Target sequence, a hemerythrin-like metal-binding protein from Desulfuromonas: MTFVTWNDDFLLHVDQFDEHHKHLVDLLNETYEKFVNKTVDLSLEKLFDELIDYATYHFSAEEYWMQAKQYPGYEEHKKEHAYFTKRVVEMHRDFVAGNTSLGLEVLTFIKNWVANHILNSDAEYGRFINKR

Starting design, an 85-residue minibinder: SDEELKRLIKSLMEVVREVYGISDEEAEELYKRLVEAAERMSPEERRELRRMLRYVIIAAANGDSDEIIKYFIRRVFRFLEEAEQ

Backbone model:
């Protein structure tokens, strides 16, 4: 079962970001699949870490390019990234401390936040870049 | 000291060597400097350093442009300079 079904609505038509977004969705689906198969071990914890690291790496790359391209929405976009990072780090810390019942909550938060962010906030940046 | 951190710093040097074209000797000197600086850091600073090192490695593995890889490398060295203050 696919946790996030990739489709063309996710495409910004900005090659680097589209590649990042596809990889992020793949990581999310892989992490979810391992979680629902009840494989709760060091490999699942490493997948959560990899997912969070990739998301925050991607945000840093976005912020670099948005600033370099003088995107007017840069400051607001950066605030959205900071909120995600703060929230997911807090939730993941509780999960790693041994409360595995929070795993689905963390994954669901990441799924909903990432999908909404790509479809709305990142799409606005995509329109800005492609209109120029 | 953290063995994972030393492995990440070694991986950083491989990327730095490729992107900046420094010699093996220069890379080894930088490696030693970075490990020594990391040993003086607090646990919180070392966690932040590990995160920054992973960004460089991810960017290189993705085949990102040298421009973005250099951006992440500069963030590592800026962080180290600030920690030395």
């Amino acid at each position: 079962m696919t946790f996030v079904t990739w489709n063309d609505d996710f495409l910004l038509h900005v090659d680097q970001f589209d590649e990042h977004h596809k990889h992020l969705v793949d990581l999310l689906n892989e992490t979810y699949e391992k979680f629902v198969n009840k494989t709760v071990d060091l490999s699942l914890e490493k997948l959560f870490d990899e997912l969070i690291d990739y998301a925050t790496y991607h945000f840093s790359a976005e912020e670099y390019w948005m600033q370099a391209k003088q995107y007017p929405g840069y400051e607001e976009h950066k605030k959205e990234h900071a909120y995600f990072t703060k929230r997911v780090v807090e939730m993941h810390r509780d999960f790693v401390a041994g409360n595995t019942s929070l795993g689905l909550e963390v994954l669901t938060f990441i799924k909903n936040w990432v999908a909404n962010h790509i479809l709305n906030s990142d799409a606005e940046y995509g329109r800005f870049i492609n209109k120029r | 000291s953290d063995e994972e951190l030393k492995r990440l710093i070694k991986s950083l040097m491989e990327v730095v060597r490729e992107v900046y074209g420094i010699s093996d000797e220069e890379a080894e000197e930088l490696y030693k400097r970075l490990v020594e600086a990391a040993e003086r850091m607090s646990p919180e600073e070392r966690r932040e350093l590990r995160r920054m090192l992973r960004y460089v490695i991810i960017a290189a593995a993705n085949g990102d442009s040298d421009e973005i890889i250099k951006y992440f490398i500069r963030r590592v060295f800026r962080f180290l300079e600030e920690a030395e203050q």

The site was a helical surface on which the target presented Tyr54, Tyr57 and Tyr64 among smaller and acidic residues. On binder helix 3, Arg54 formed a salt bridge with target Asp53, Tyr55 met target Thr56 and Tyr57, and Ile58 and Asn62 engaged target Tyr54 and Tyr57. Binder loop residue Asp64 hydrogen-bonded to target Tyr57. On binder helix 4, Glu67, Ile68, Tyr71, Phe72 and Arg75 covered the target surface from Tyr57 to Trp65.

All structures and binding outcomes described here were computed, and none was measured experimentally. Each variant was compared with its parent, the best design at that point.

## Variant 1: R51H + Y71F + F72M

R51H + Y71F + F72M was predicted to be roughly binding-neutral, and the parent was kept. Binder Arg51 had lacked a stable partner, whereas His51 lay against target Asp49 and Ile52 and hydrogen-bonded to Asp53. Binder Phe71 and Met72 retained their predecessors' contacts. Packing increased elsewhere, but hydrogen bonds to target Tyr54, Thr56 and Tyr64 disappeared, so gains and losses may have cancelled.

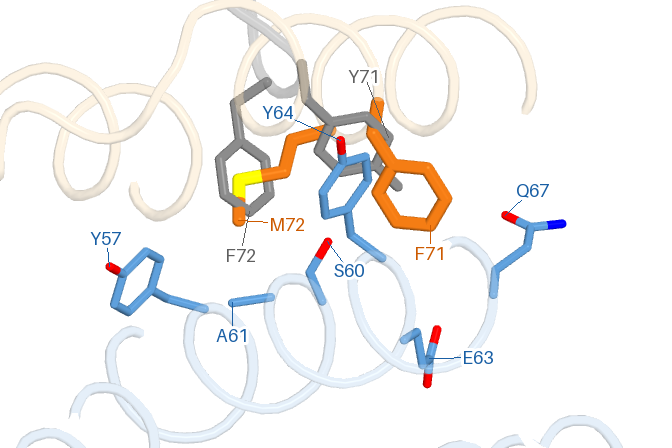
F72M and Y71F near target Tyr57, Ser60, Ala61 and Tyr64, with old side chains in gray, new ones in orange and target residues in blue. Only one of the repeated predictions is pictured each time, with dashes for its possible hydrogen bonds; only those that persist from model to model count as bonds in the text.

## Variant 2: I68M

In our computational screen, I68M was predicted to leave binding about unchanged. Methionine preserved this helix 4 position's contacts with target Ala61 and Tyr64 and also reached Trp65. The extra reach brought no evident benefit, and the replacement was not kept.

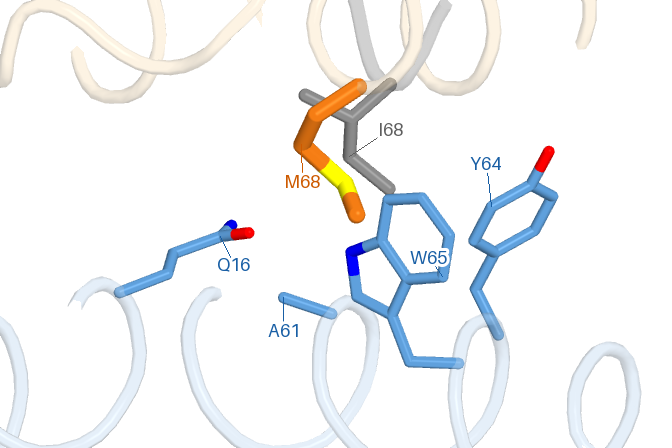
I68M beside target Ala61, Tyr64 and Trp65.

## Variant 3: F72M

With F72M alone, predicted binding deteriorated versus the parent, which was retained. Binder Phe72 had rested on target Tyr57, Ser60 and Ala61, but the methionine variant could not be placed reliably. The accompanying replacements in variant 1 may therefore have compensated for losing this ring.

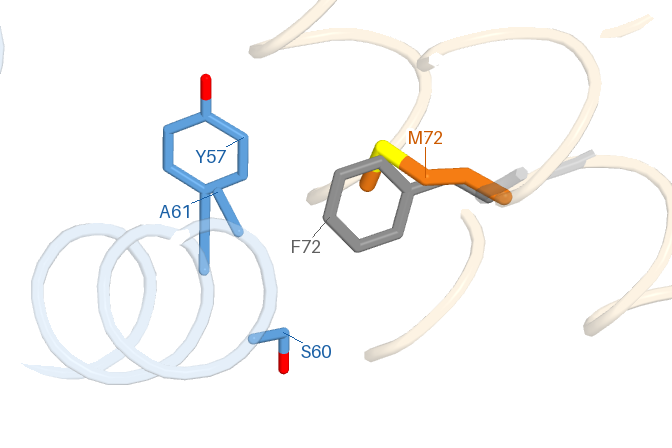
F72M overlaid on the parent's pose, near target Tyr57, Ser60 and Ala61.

## Variant 4: E48R + R51H + Y55A

Once E48R + R51H + Y55A was introduced, the binder was predicted to bind far more tightly, and this design became the parent. On binder helix 3, Arg48 reached target Thr85, and His51 engaged target Asp49, Ile52 and Asp53; neither original residue had made a lasting contact. Binder Ala55 still touched target Thr56 and Tyr57, without the tyrosine's hydrogen bond to Thr56.

The binder also shifted, its Glu44 forming a salt bridge with target Arg93 and its Arg47 a hydrogen bond with target His92. Binder Asn62 lost its bond to target Tyr54, and binder Ile68 left target Ala61. Removing the bulky tyrosine may have let helix 3 settle along more of the target, although the individual contributions were not separated here.

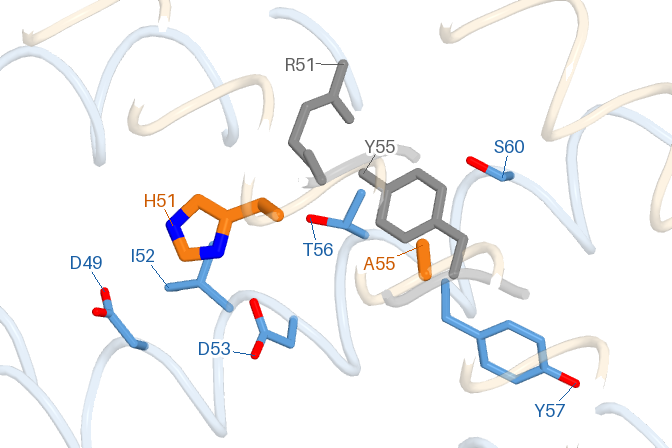
Y55A and R51H near target Asp49, Ile52, Asp53, Thr56 and Tyr57.

## Variant 5: E67G

E67G was a large loss for predicted binding and was discarded. Glu67, on binder helix 4, had only grazed target Tyr64, yet the variant had no dependable binding geometry. So slight a contact did not explain the loss, though glycine may have destabilized the helix.

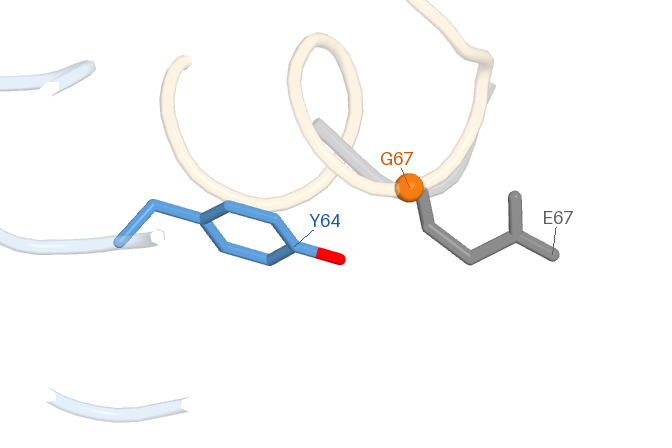
E67G beside target Tyr64.

## Variant 6: F72M

In the screen, F72M was predicted to strengthen binding of the current parent, and it was carried forward. Binder Met72 kept contact with target Tyr57 and Ser60 but gave up Ala61. Binder Asp64 gained a hydrogen bond to target Gln16 and packing against Tyr57, while binder Tyr71 reached target Ser60. Since the same replacement had hurt the starting design, flexible methionine may have suited the shifted interface better than the original one.

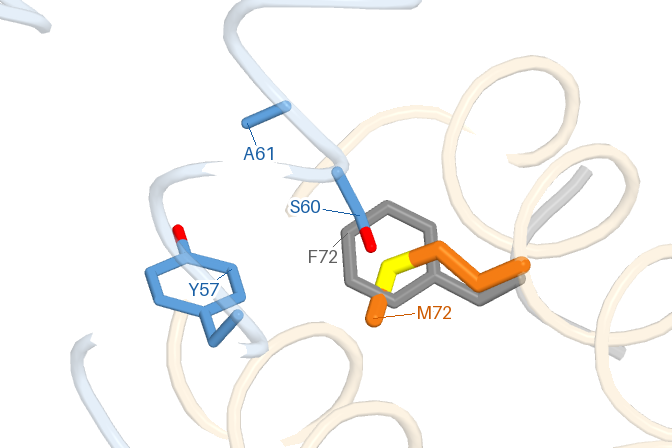
F72M near target Tyr57, Ser60 and Ala61.

## Variant 7: I58R

With I58R, modelled binding deteriorated sharply, and the parent was kept. Ile58, on binder helix 3, had nestled against target Asp53, Tyr54 and Tyr57; arginine retained only the tyrosines. Elsewhere, the binder gained packing with target Glu63 but lost contacts with Thr85 and Gln16. A long, charged side chain probably fitted this aromatic patch less well than a compact hydrophobic one.

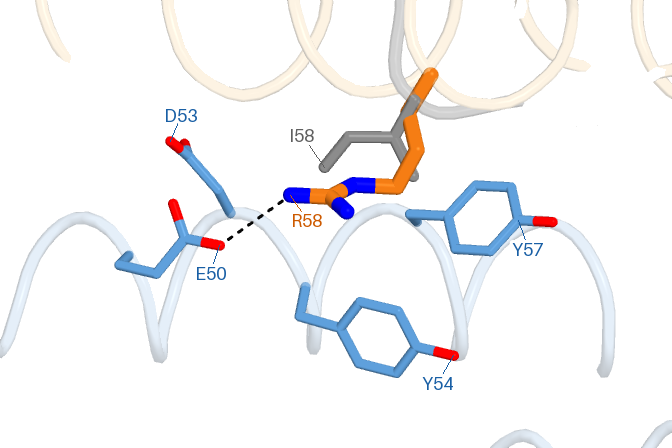
I58R among target Glu50, Asp53, Tyr54 and Tyr57.

## Variant 8: H51R

Once H51R restored the original residue, the binder was expected to bind far more loosely, and the reversion was rejected. Binder His51 had fitted against target Asp49 and Ile52 while hydrogen-bonding to Asp53, whereas arginine yielded no reliable complex. This isolated the value of histidine in this parent and suggested that fit mattered more than positive charge, despite the nearby aspartates.

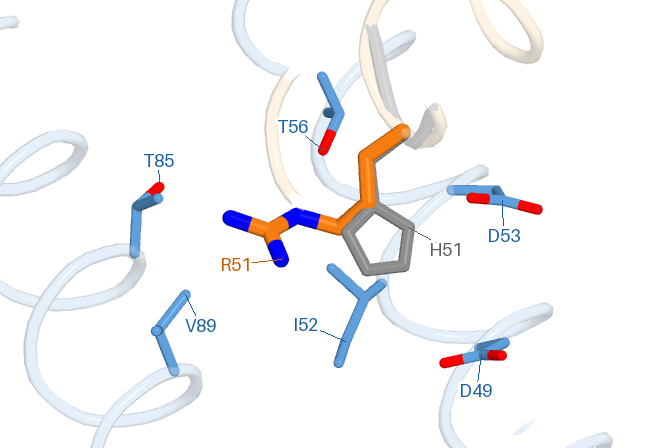
H51R overlaid on the parent's pose, near target Asp49, Ile52 and Asp53.

## Variant 9: A59S

A59S was a large loss for computed binding and was not retained. Serine touched target Tyr57 from binder helix 3, as alanine had, but binder Arg48 lost target Thr85 and binder Asp64 lost its bond to target Gln16. The added hydroxyl may have been poorly accommodated against the ring, disturbing the wider interface.

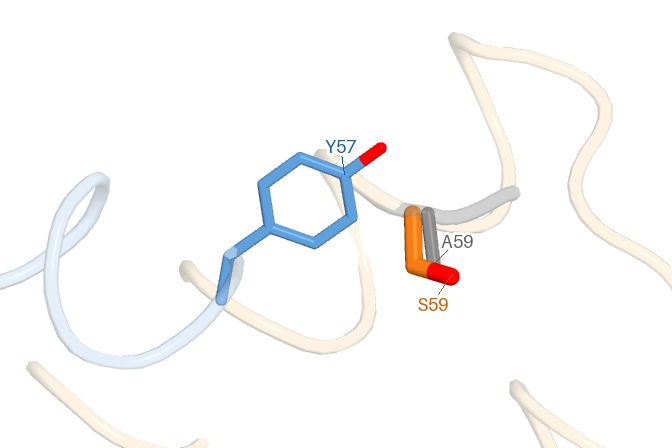
A59S beside target Tyr57.

## Variant 10: H51I + N62K + Y71V

In our screen, H51I + N62K + Y71V was predicted to weaken binding greatly, so the parent stood. Binder His51, Asn62 and Tyr71 had hydrogen-bonded to target Asp53, Tyr57 and Glu63, respectively. Isoleucine and valine side chains cannot form such bonds, and lysine changes both reach and charge. The variant's placement was uncertain, and no single replacement could be blamed.

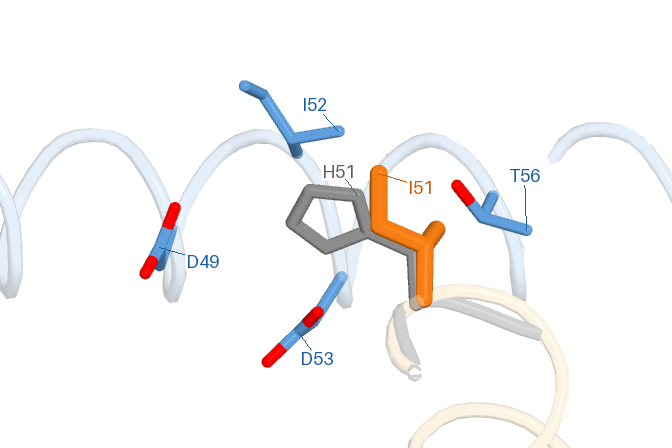
H51I overlaid on the parent's pose, near target Asp49, Ile52, Asp53 and Thr56.

## Variant 11: E67F

With E67F, predicted binding fell far below that of the parent, which was kept. Binder Glu67 had leaned on target Tyr64. Although phenylalanine could in principle stack with that ring, no convincing bound arrangement emerged.

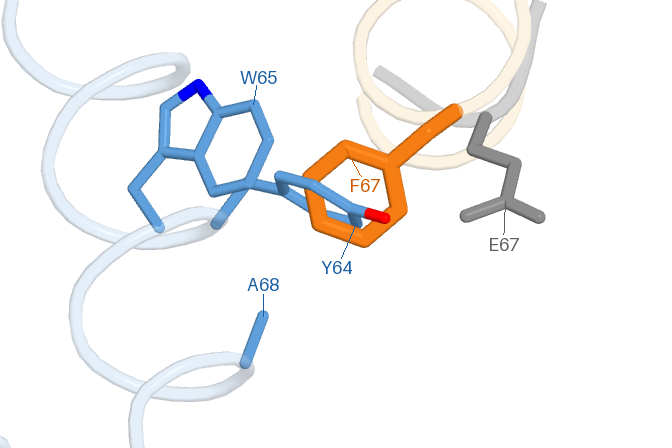
E67F overlaid on the parent's pose, near target Tyr64, Trp65 and Ala68.

## Variant 12: E67I

Once E67I was introduced, the binder was predicted to hold the target far more loosely, and the replacement was dropped. This variant also could not be positioned with confidence. The losses with glycine, phenylalanine and isoleucine suggested a role for glutamate's charge or helix-forming tendency, which its contact with target Tyr64 did not reveal.

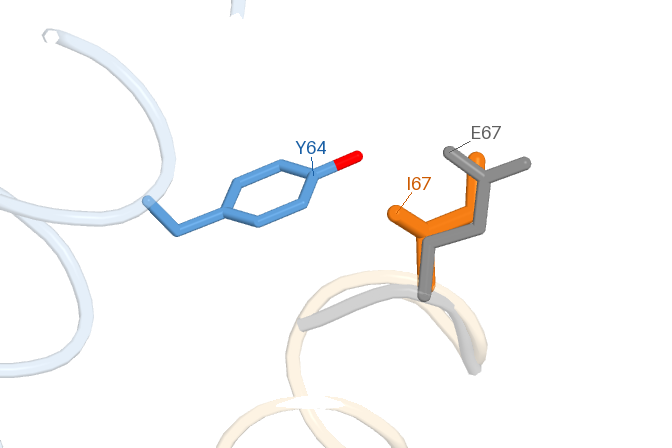
E67I overlaid on the parent's pose, beside target Tyr64.

## Variant 13: R54Y + E67K + R75M

R54Y + E67K + R75M was a large predicted loss for binding and was set aside. Binder Arg54 and Arg75 had formed salt bridges with target Asp53 and Glu63, respectively. The variant removed those positive charges and reversed the charge beside target Tyr64. No trustworthy complex resulted, and any of these changes could have contributed.

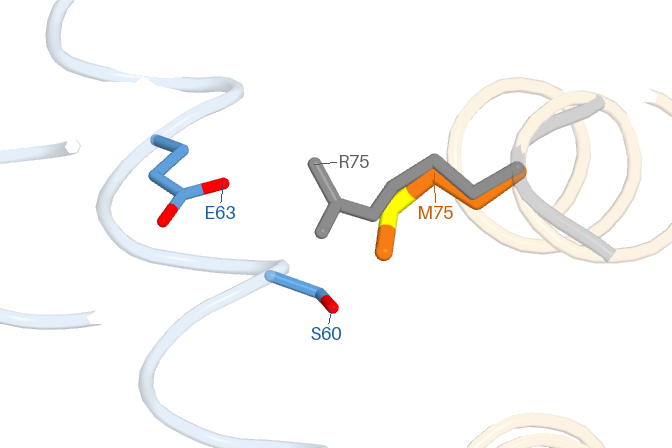
R75M overlaid on the parent's pose, near target Ser60 and Glu63.

## Variant 14: R54N + D64N + E67F

In the screen, R54N + D64N + E67F was predicted to weaken binding severely, and the parent remained. The asparagines removed the charges of binder Arg54, paired with target Asp53, and binder Asp64, hydrogen-bonded to target Gln16 and Tyr57. The bound geometry was unresolved. Because E67F alone had been very damaging, the result said little about either asparagine.

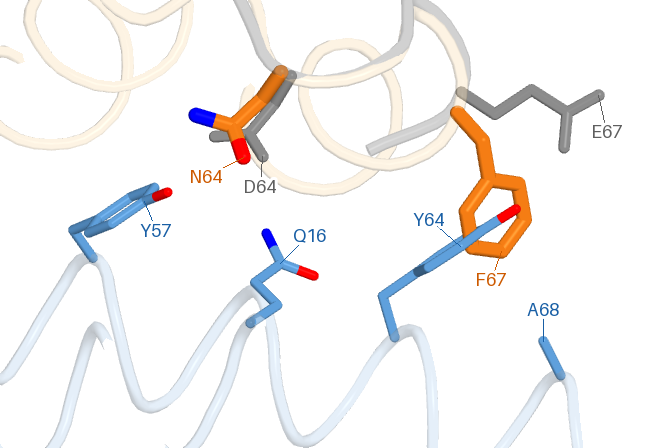
D64N and E67F overlaid on the parent's pose, near target Gln16, Tyr57 and Tyr64.

## Variant 15: R47K + R48P + A59M

With R47K + R48P + A59M, modelled binding deteriorated, and the parent was retained. Binder Lys47 and Met59 preserved contacts with target His92 and Tyr57, respectively, but binder Pro48 lost target Thr85. Binder Tyr71 also withdrew from target Ser60, and binder Met72 from target Tyr57. Proline may have distorted helix 3, or methionine may have crowded the interface; these effects were not separated.

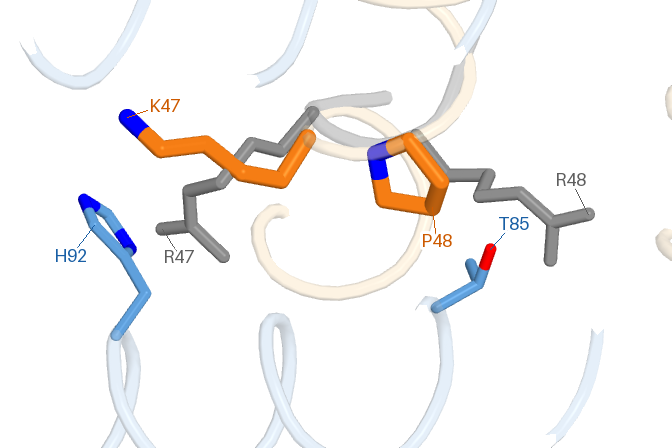
R47K and R48P near target Thr85 and His92.

## Variant 16: R75N

Once R75N was introduced, the binder was predicted to bind more tightly, and the replacement was kept. Arg75, on binder helix 4, had formed a salt bridge with target Glu63, whereas Asn75 merely brushed target Ser60. Binder Tyr71 now packed against target Glu63, and binder Arg48 gained a hydrogen bond to target Thr56. The shorter side chain may have allowed adjustments that outweighed the lost ion pair.

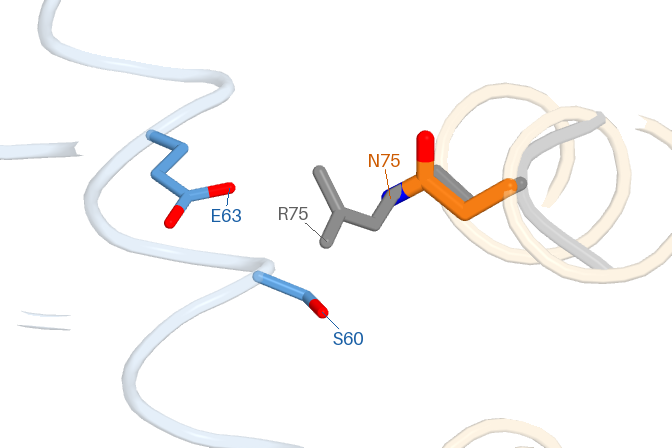
R75N near target Ser60 and Glu63.

## Final design

The best design was variant 16, which carried E48R + R51H + Y55A + F72M + R75N. Its interface was modelled with confidence, and its predicted binding was far better than that of the starting design.

Final sequence: SDEELKRLIKSLMEVVREVYGISDEEAEELYKRLVEAAERMSPEERRRLRHMLRAVIIAAANGDSDEIIKYMIRNVFRFLEEAEQ

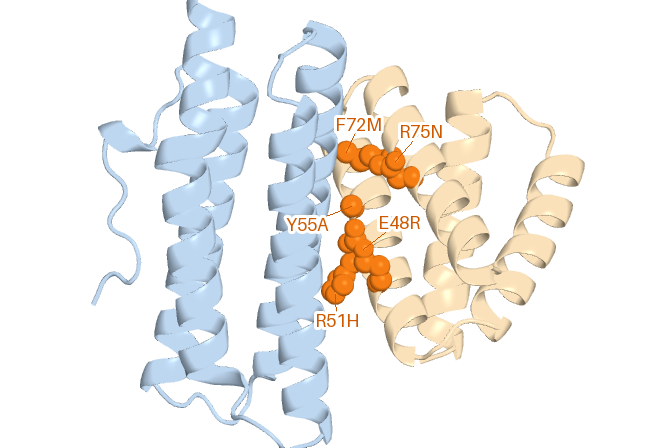
The whole final complex, with the target in pale blue, the binder in pale orange and side chains that differ from the start as orange spheres.

## What the predictions favored

The predictions favored compact, nonpolar side chains around target Tyr57, supplied by binder Ala55, Ile58 and Ala59, although Ala55 was never tested alone. Hydrogen bonds from binder Asn62 and Asp64 bordered this patch. Target Asp53 was held by binder His51 and Arg54, while the binder's charged Glu44, Arg47 and Arg48 extended the interface to target Arg93, His92 and Thr85. On binder helix 4, Glu67, Ile68 and Tyr71 covered target Tyr64. Asparagine was preferred to arginine at binder position 75, and methionine to phenylalanine at 72, the latter only after helix 3 had been altered.

The clearest binder changes to avoid, according to the predictions, were arginine at 51 or 58, serine at 59, and glycine, phenylalanine or isoleucine at 67. Proline at 48 and removal of Arg54 also appeared in poorer designs, but were tested only in combinations.